# Designing a nanobody against Chironomus acylphosphatase

The target is acylphosphatase from Chironomus: MGMDDTNLLVQCDFEVYGHVQGVGFTKHCRDNCLNAGIHGWVKNSKKGTIVGKMQGLKPEVDKMVEWLRHIGCPGSKIEKCEFENWNTINRVDYKDFEIRF

The starting nanobody, numbered sequentially along its chain: EVQLVESGGGLVRAGGSLRLSCAASLRTSSIIIDGMGWFRQDPGKEREFVAAIRSSDDYASYPDSVKGRFTISKDNARNAVYLQMNNLKPEDTAVYYCAVFTYDTRYPYFNIYWGQGTQVTVSS

All structures and binding effects here are predictions drawn from modelled interfaces, not measurements.

## Step 1: R54M

Introducing R54M into the binder sharply decreases its predicted affinity for the target. In the template, the best design so far, R54 of CDR2 hydrogen-bonds to the backbone of target I71 and S76 and packs against I71, C73 and P74. Methionine keeps only the I71 packing, and other contacts shift, including loss of the hydrogen bond from binder Y103 to target N35. The likely cause is that methionine cannot donate side-chain hydrogen bonds. The template keeps R54.

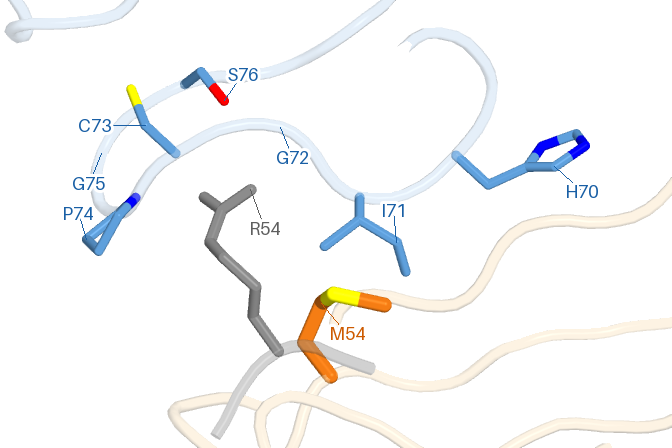
R54M beside target residues H70 to S76, with the old side chain gray, the new one orange and the target's residues blue. Only one of the repeated predictions is pictured each time, with dashes for its possible hydrogen bonds; the description keeps to bonds found in a majority of the models.

## Step 2: R54E

The R54E variant is expected to bind the target far less avidly than the template. It settles into no reliable pose, so its contacts cannot be read. Glutamate replaces a positive hydrogen-bond donor with a negative acceptor, presumably a poor partner for backbone carbonyls. The change is dropped.

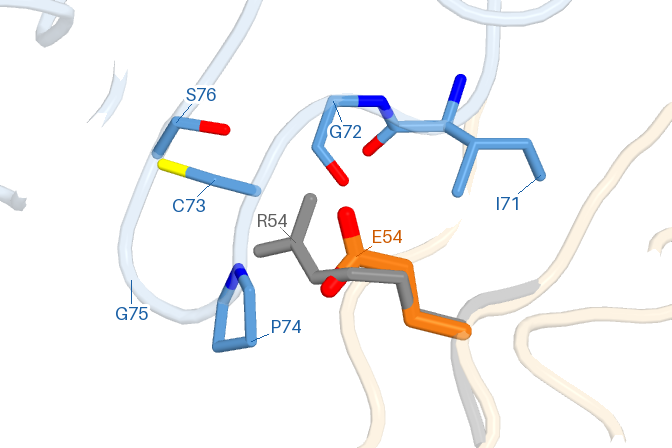
R54E laid onto the earlier design's pose, beside target residues I71 to S76.

## Step 3: R54S

With R54S, the binder is predicted to grip the target much worse, and its placement is again uncertain. Serine can donate a hydrogen bond, but is probably too short to reach the target backbone as arginine does. The template stands.

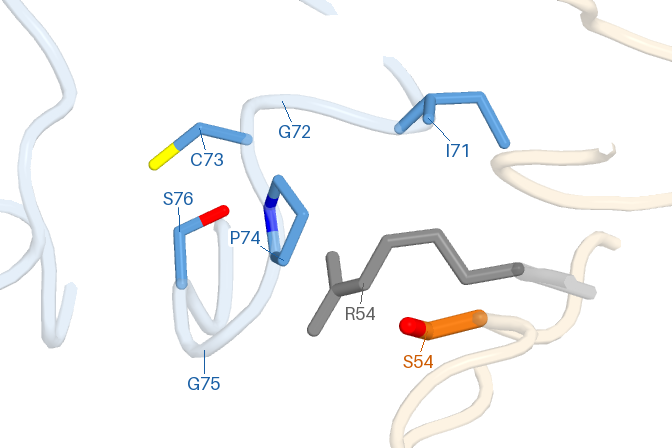
R54S with target residues I71 to S76.

## Step 4: D57Y and S61G

For the binder carrying D57Y and S61G, both in CDR2, the predicted association with the target is on par with the template. D57 only grazes target P74 and G75, whereas Y57 packs against target K77. Glycine gives up the hydrogen bond from S61 to the backbone of target H70. Nearby, binder A52 gains packing on H70, while R54 loses its packing on target C73 and P74. Gains and losses may cancel, but the two changes cannot be judged separately. Neither is kept.

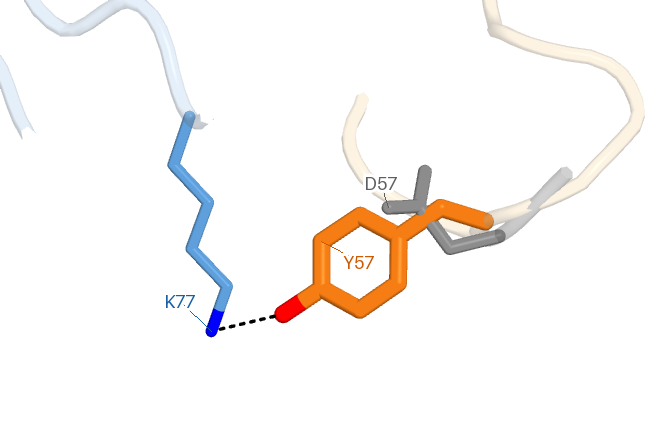
D57Y with target K77, the old binder laid onto the new pose.

## Step 5: R54N

Introducing R54N greatly lowers the binder's computed affinity. Asparagine only brushes target H70, I71 and S76, without arginine's hydrogen bonds or packing. Its amide is a donor on a short stem, which again suggests that polarity needs reach here. R54 stays.

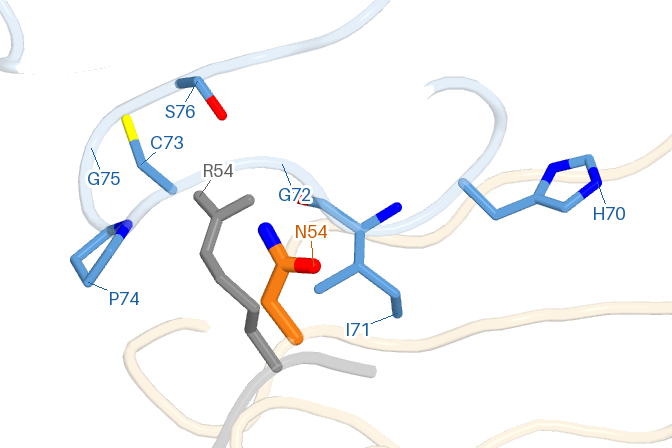
R54N with target residues H70 to S76.

## Step 6: R54Y

The R54Y variant is expected to bind far more weakly than the template, and no dependable pose emerges. Tyrosine offers size and a hydroxyl, but a rigid ring with a single donor probably cannot mimic arginine's flexible chain and guanidinium group. It is not adopted.

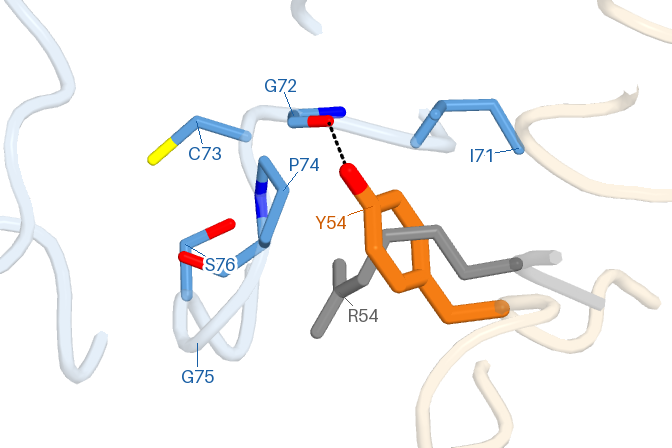
R54Y with target residues I71 to S76.

## Step 7: S56P

With S56P, the modelled grip on the target is about the same. Serine and proline at this CDR2 position both pack against target P74. Binder D57 gains a hydrogen bond to the backbone of target G75, while binder Y59 loses its bond to the backbone of target I78. The loop seems to accept proline by trading contacts, and the template retains S56.

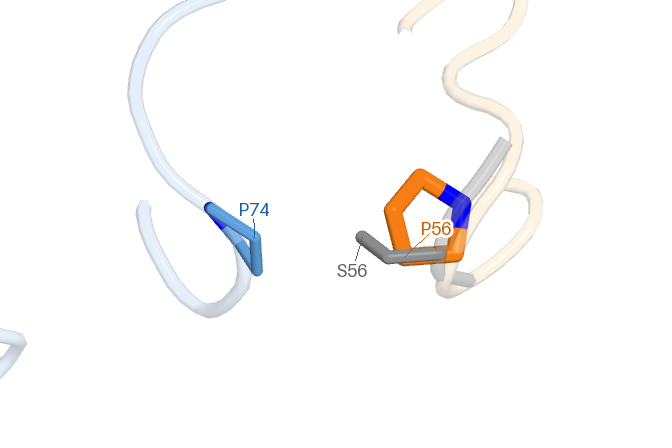
S56P with target P74.

## Step 8: R54I

For the binder carrying R54I, association is predicted to be strongly disfavored relative to the template. Like methionine, isoleucine packs on target I71 but makes none of arginine's hydrogen bonds. The surrounding contacts rearrange, and even a new salt bridge between binder D57 and target K77 does not make up the loss. The change is discarded.

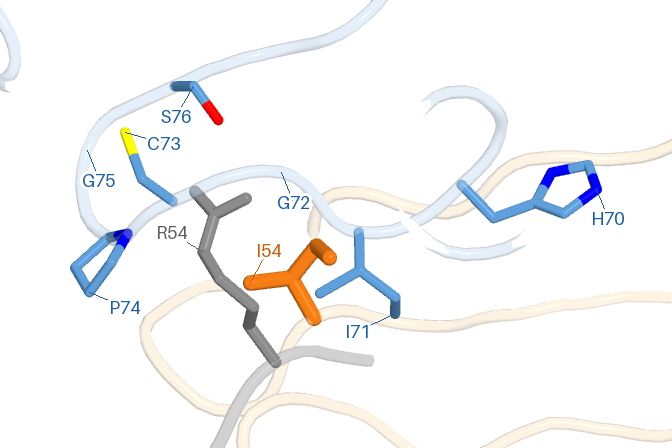
R54I with target residues H70 to S76.

## Step 9: G35A

Introducing G35A into the binder increases its predicted affinity. Glycine at this CDR1 position hardly reaches target I71, while alanine packs against it. Binder D57 also gains a hydrogen bond to the backbone of target G75. The added methyl group plausibly fills a small gap beside a hydrophobic side chain, and may also steady the binder's backbone. This variant becomes the template.

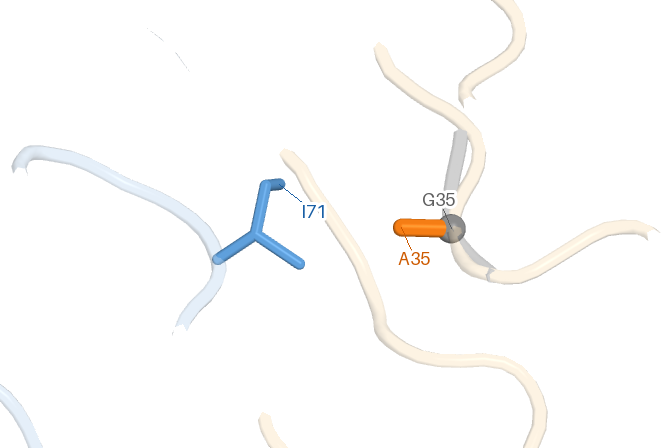
G35A with target I71.

## Step 10: F110M

The F110M variant is predicted to bind more avidly than the template. In CDR3, F110 packs on target K63 and W67 and makes a backbone hydrogen bond to K63. Methionine loses that bond but extends the packing to target M64. Next to it, binder P108 gains a backbone hydrogen bond to target N35 and binder Y109 packs on target A36. A slimmer hydrophobic side chain may let the loop sit more snugly against these helices. F110M joins G35A in the template.

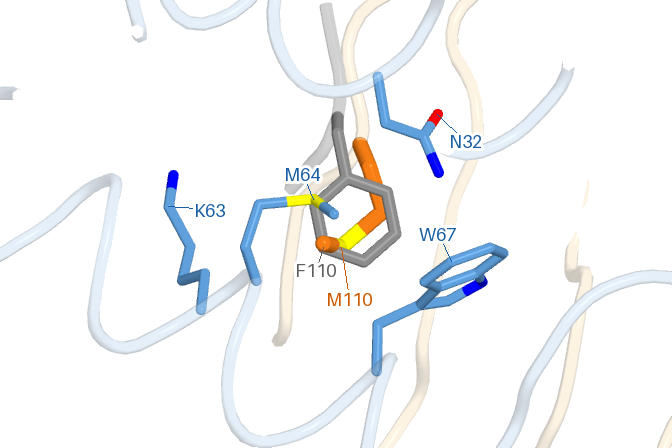
F110M with target N32, K63, M64 and W67.

## Step 11: R54G

With R54G, the binder is expected to grip the target far worse. In this template, R54 hydrogen-bonds to the backbone of target I71, C73 and S76 and to the S76 side chain, and packs on I71 and C73. Glycine makes no lasting contact, and binder Y59 loses its bond to the backbone of target I78. Arginine thus appears to help hold the neighboring part of CDR2 in place, and it is retained.

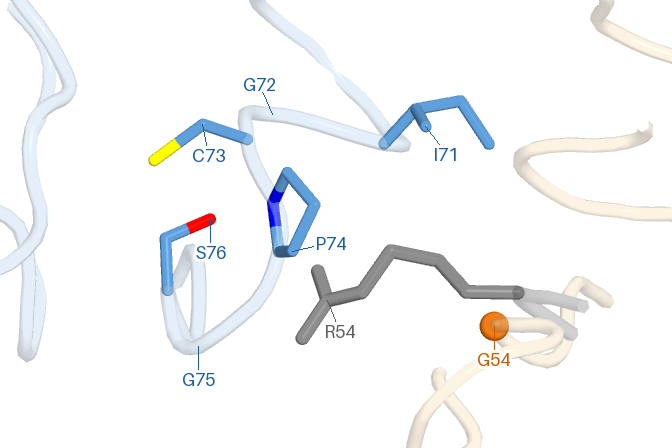
R54G with target residues I71 to S76.

## Step 12: N111M

For the binder carrying N111M, the computed association is level with the template. N111 in CDR3 hydrogen-bonds to target K63, which methionine only skims. However, binder M110 gains a backbone hydrogen bond to the same lysine, possibly compensating. The template keeps N111.

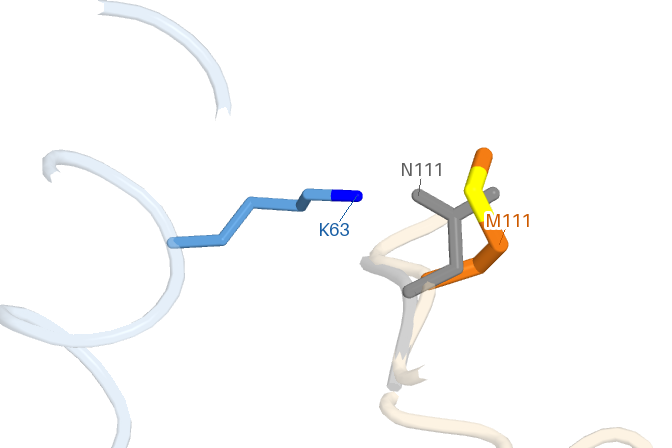
N111M with target K63.

## Step 13: M110V

Introducing M110V leaves the predicted affinity essentially unchanged. Valine preserves methionine's packing on target K63, M64 and W67 and adds target N32. Binder D34 gains a hydrogen bond to W67, while framework F39 loses its packing on target H70. Since valine is predicted to do about as well as methionine, which outperforms phenylalanine, the site seems to prefer a nonaromatic hydrophobic residue without demanding length. M110 remains.

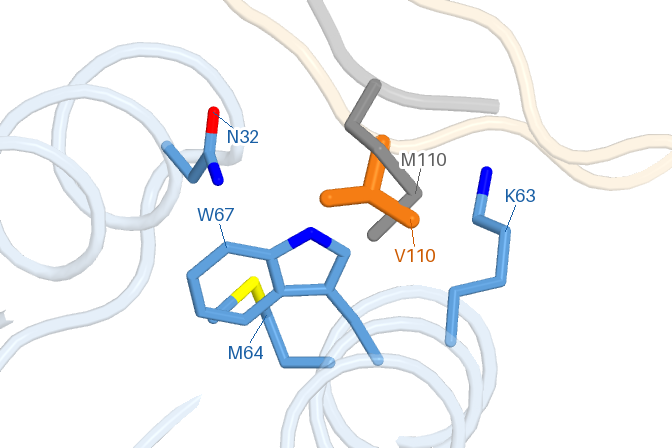
M110V with target N32, K63, M64 and W67.

## Step 14: I112Y

The I112Y variant is expected to bind much less avidly than the template. Both residues at this CDR3 position pack against target K63 and E66, so the contacts do not explain the drop. The larger ring might crowd the interface or disturb the loop, but that is conjecture. I112 is kept.

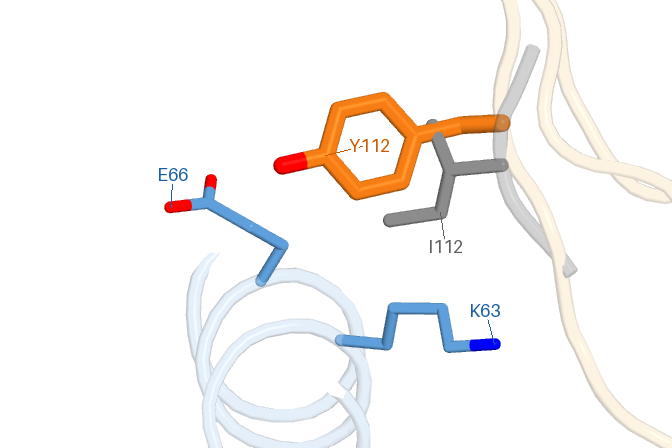
I112Y with target K63 and E66.

## Step 15: P108T

With P108T, the binder's predicted grip is about the same. Threonine keeps the backbone hydrogen bond from this CDR3 position to target N35 and adds packing on that residue. A bond made by the main chain can survive a side-chain swap, which may explain the tolerance. The template is left as it is.

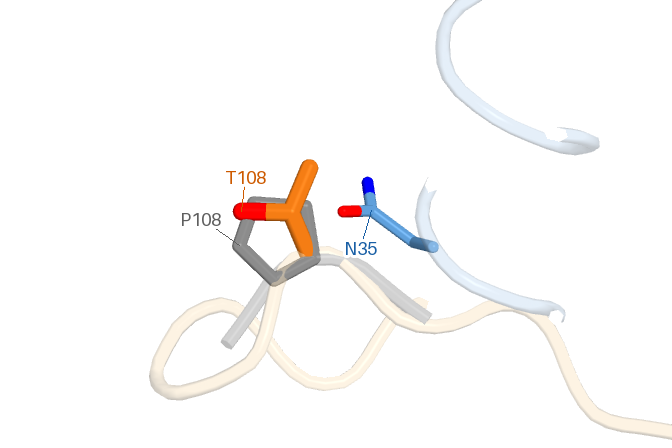
P108T with target N35.

## Step 16: Y103W and P108L

For the binder carrying Y103W and P108L, both in CDR3, the predicted association is favored over the template. Y103 has no stable target contact in this template, whereas W103 packs against target D31 and N32. L108 keeps proline's backbone hydrogen bond to target N35. In addition, binder Y107 gains a backbone bond to N35, binder F101 packs on target W67, and binder M110 reaches target N32. The broad indole ring may cover more of the helix, but neither change is tested alone, so the gain belongs to the pair. Both enter the template.

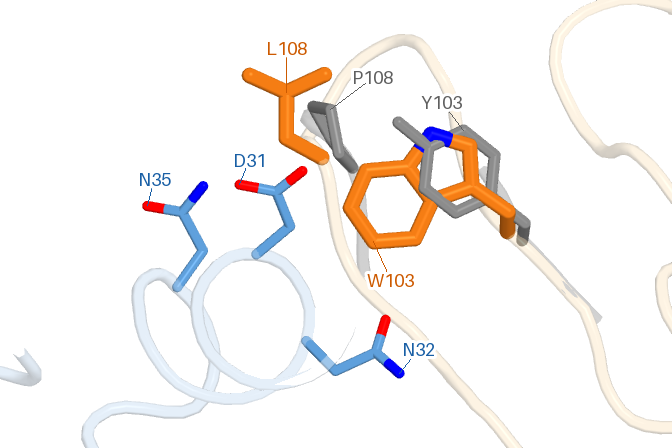
P108L and Y103W with target D31, N32 and N35.

## Step 17: R54E and Y109V

Introducing R54E and Y109V together steeply decreases the predicted affinity and leaves no trustworthy pose. The pair removes arginine's hydrogen bonds to target I71, C73 and S76, along with the CDR3 tyrosine that packs on target A36 and E60 and hydrogen-bonds to E60 and K63. R54E alone is already very damaging in step 2, so the effect of Y109V is unknown. Neither is carried forward.

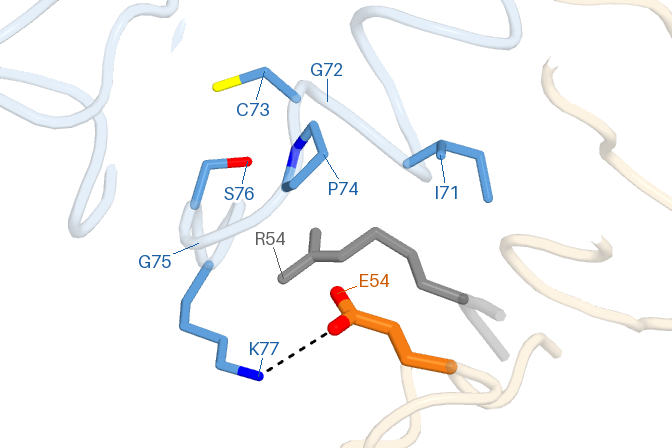
R54E with target residues I71 to K77.

## The final design

The best design is the template from step 16, carrying G35A, Y103W, P108L and F110M. Its modelled interface is confident, and it is predicted to bind far better than the starting nanobody.

Final sequence: EVQLVESGGGLVRAGGSLRLSCAASLRTSSIIIDAMGWFRQDPGKEREFVAAIRSSDDYASYPDSVKGRFTISKDNARNAVYLQMNNLKPEDTAVYYCAVFTWDTRYLYMNIYWGQGTQVTVSS

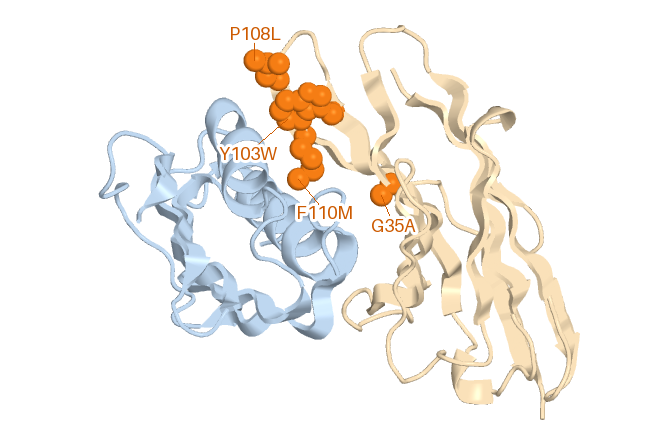
The whole final complex, with the target pale blue, the binder pale orange and side chains that differ from the start as orange spheres.

## What the target wants from a binder

Above all, the predictions favor arginine at binder position 54, where a long side chain with several donors can engage the backbone of target I71, C73 and S76. Every replacement tried, whether hydrophobic, aromatic, short or acidic, is predicted to weaken binding greatly.

Along the target helix running from E60 to I71, they favor closely fitted hydrophobic side chains: alanine over glycine at binder 35, methionine or valine over phenylalanine at 110, and isoleucine over tyrosine at 112. Binder F39, F49 and F101 add packing on this helix, Y109 hydrogen-bonds to it, and Y59 holds the target strand at K77 and I78, though none of these is tested individually.

At the target helix bearing D31, N32 and N35, the favored combination is binder W103 with L108, with the main chain of binder 107 and 108 bonding to N35. Binder positions 56, 108 and 111 each tolerate the single substitution tried, without clear gain. The changes to avoid, as predicted, are loss of R54, tyrosine at 112, and a return to glycine at 35 or phenylalanine at 110.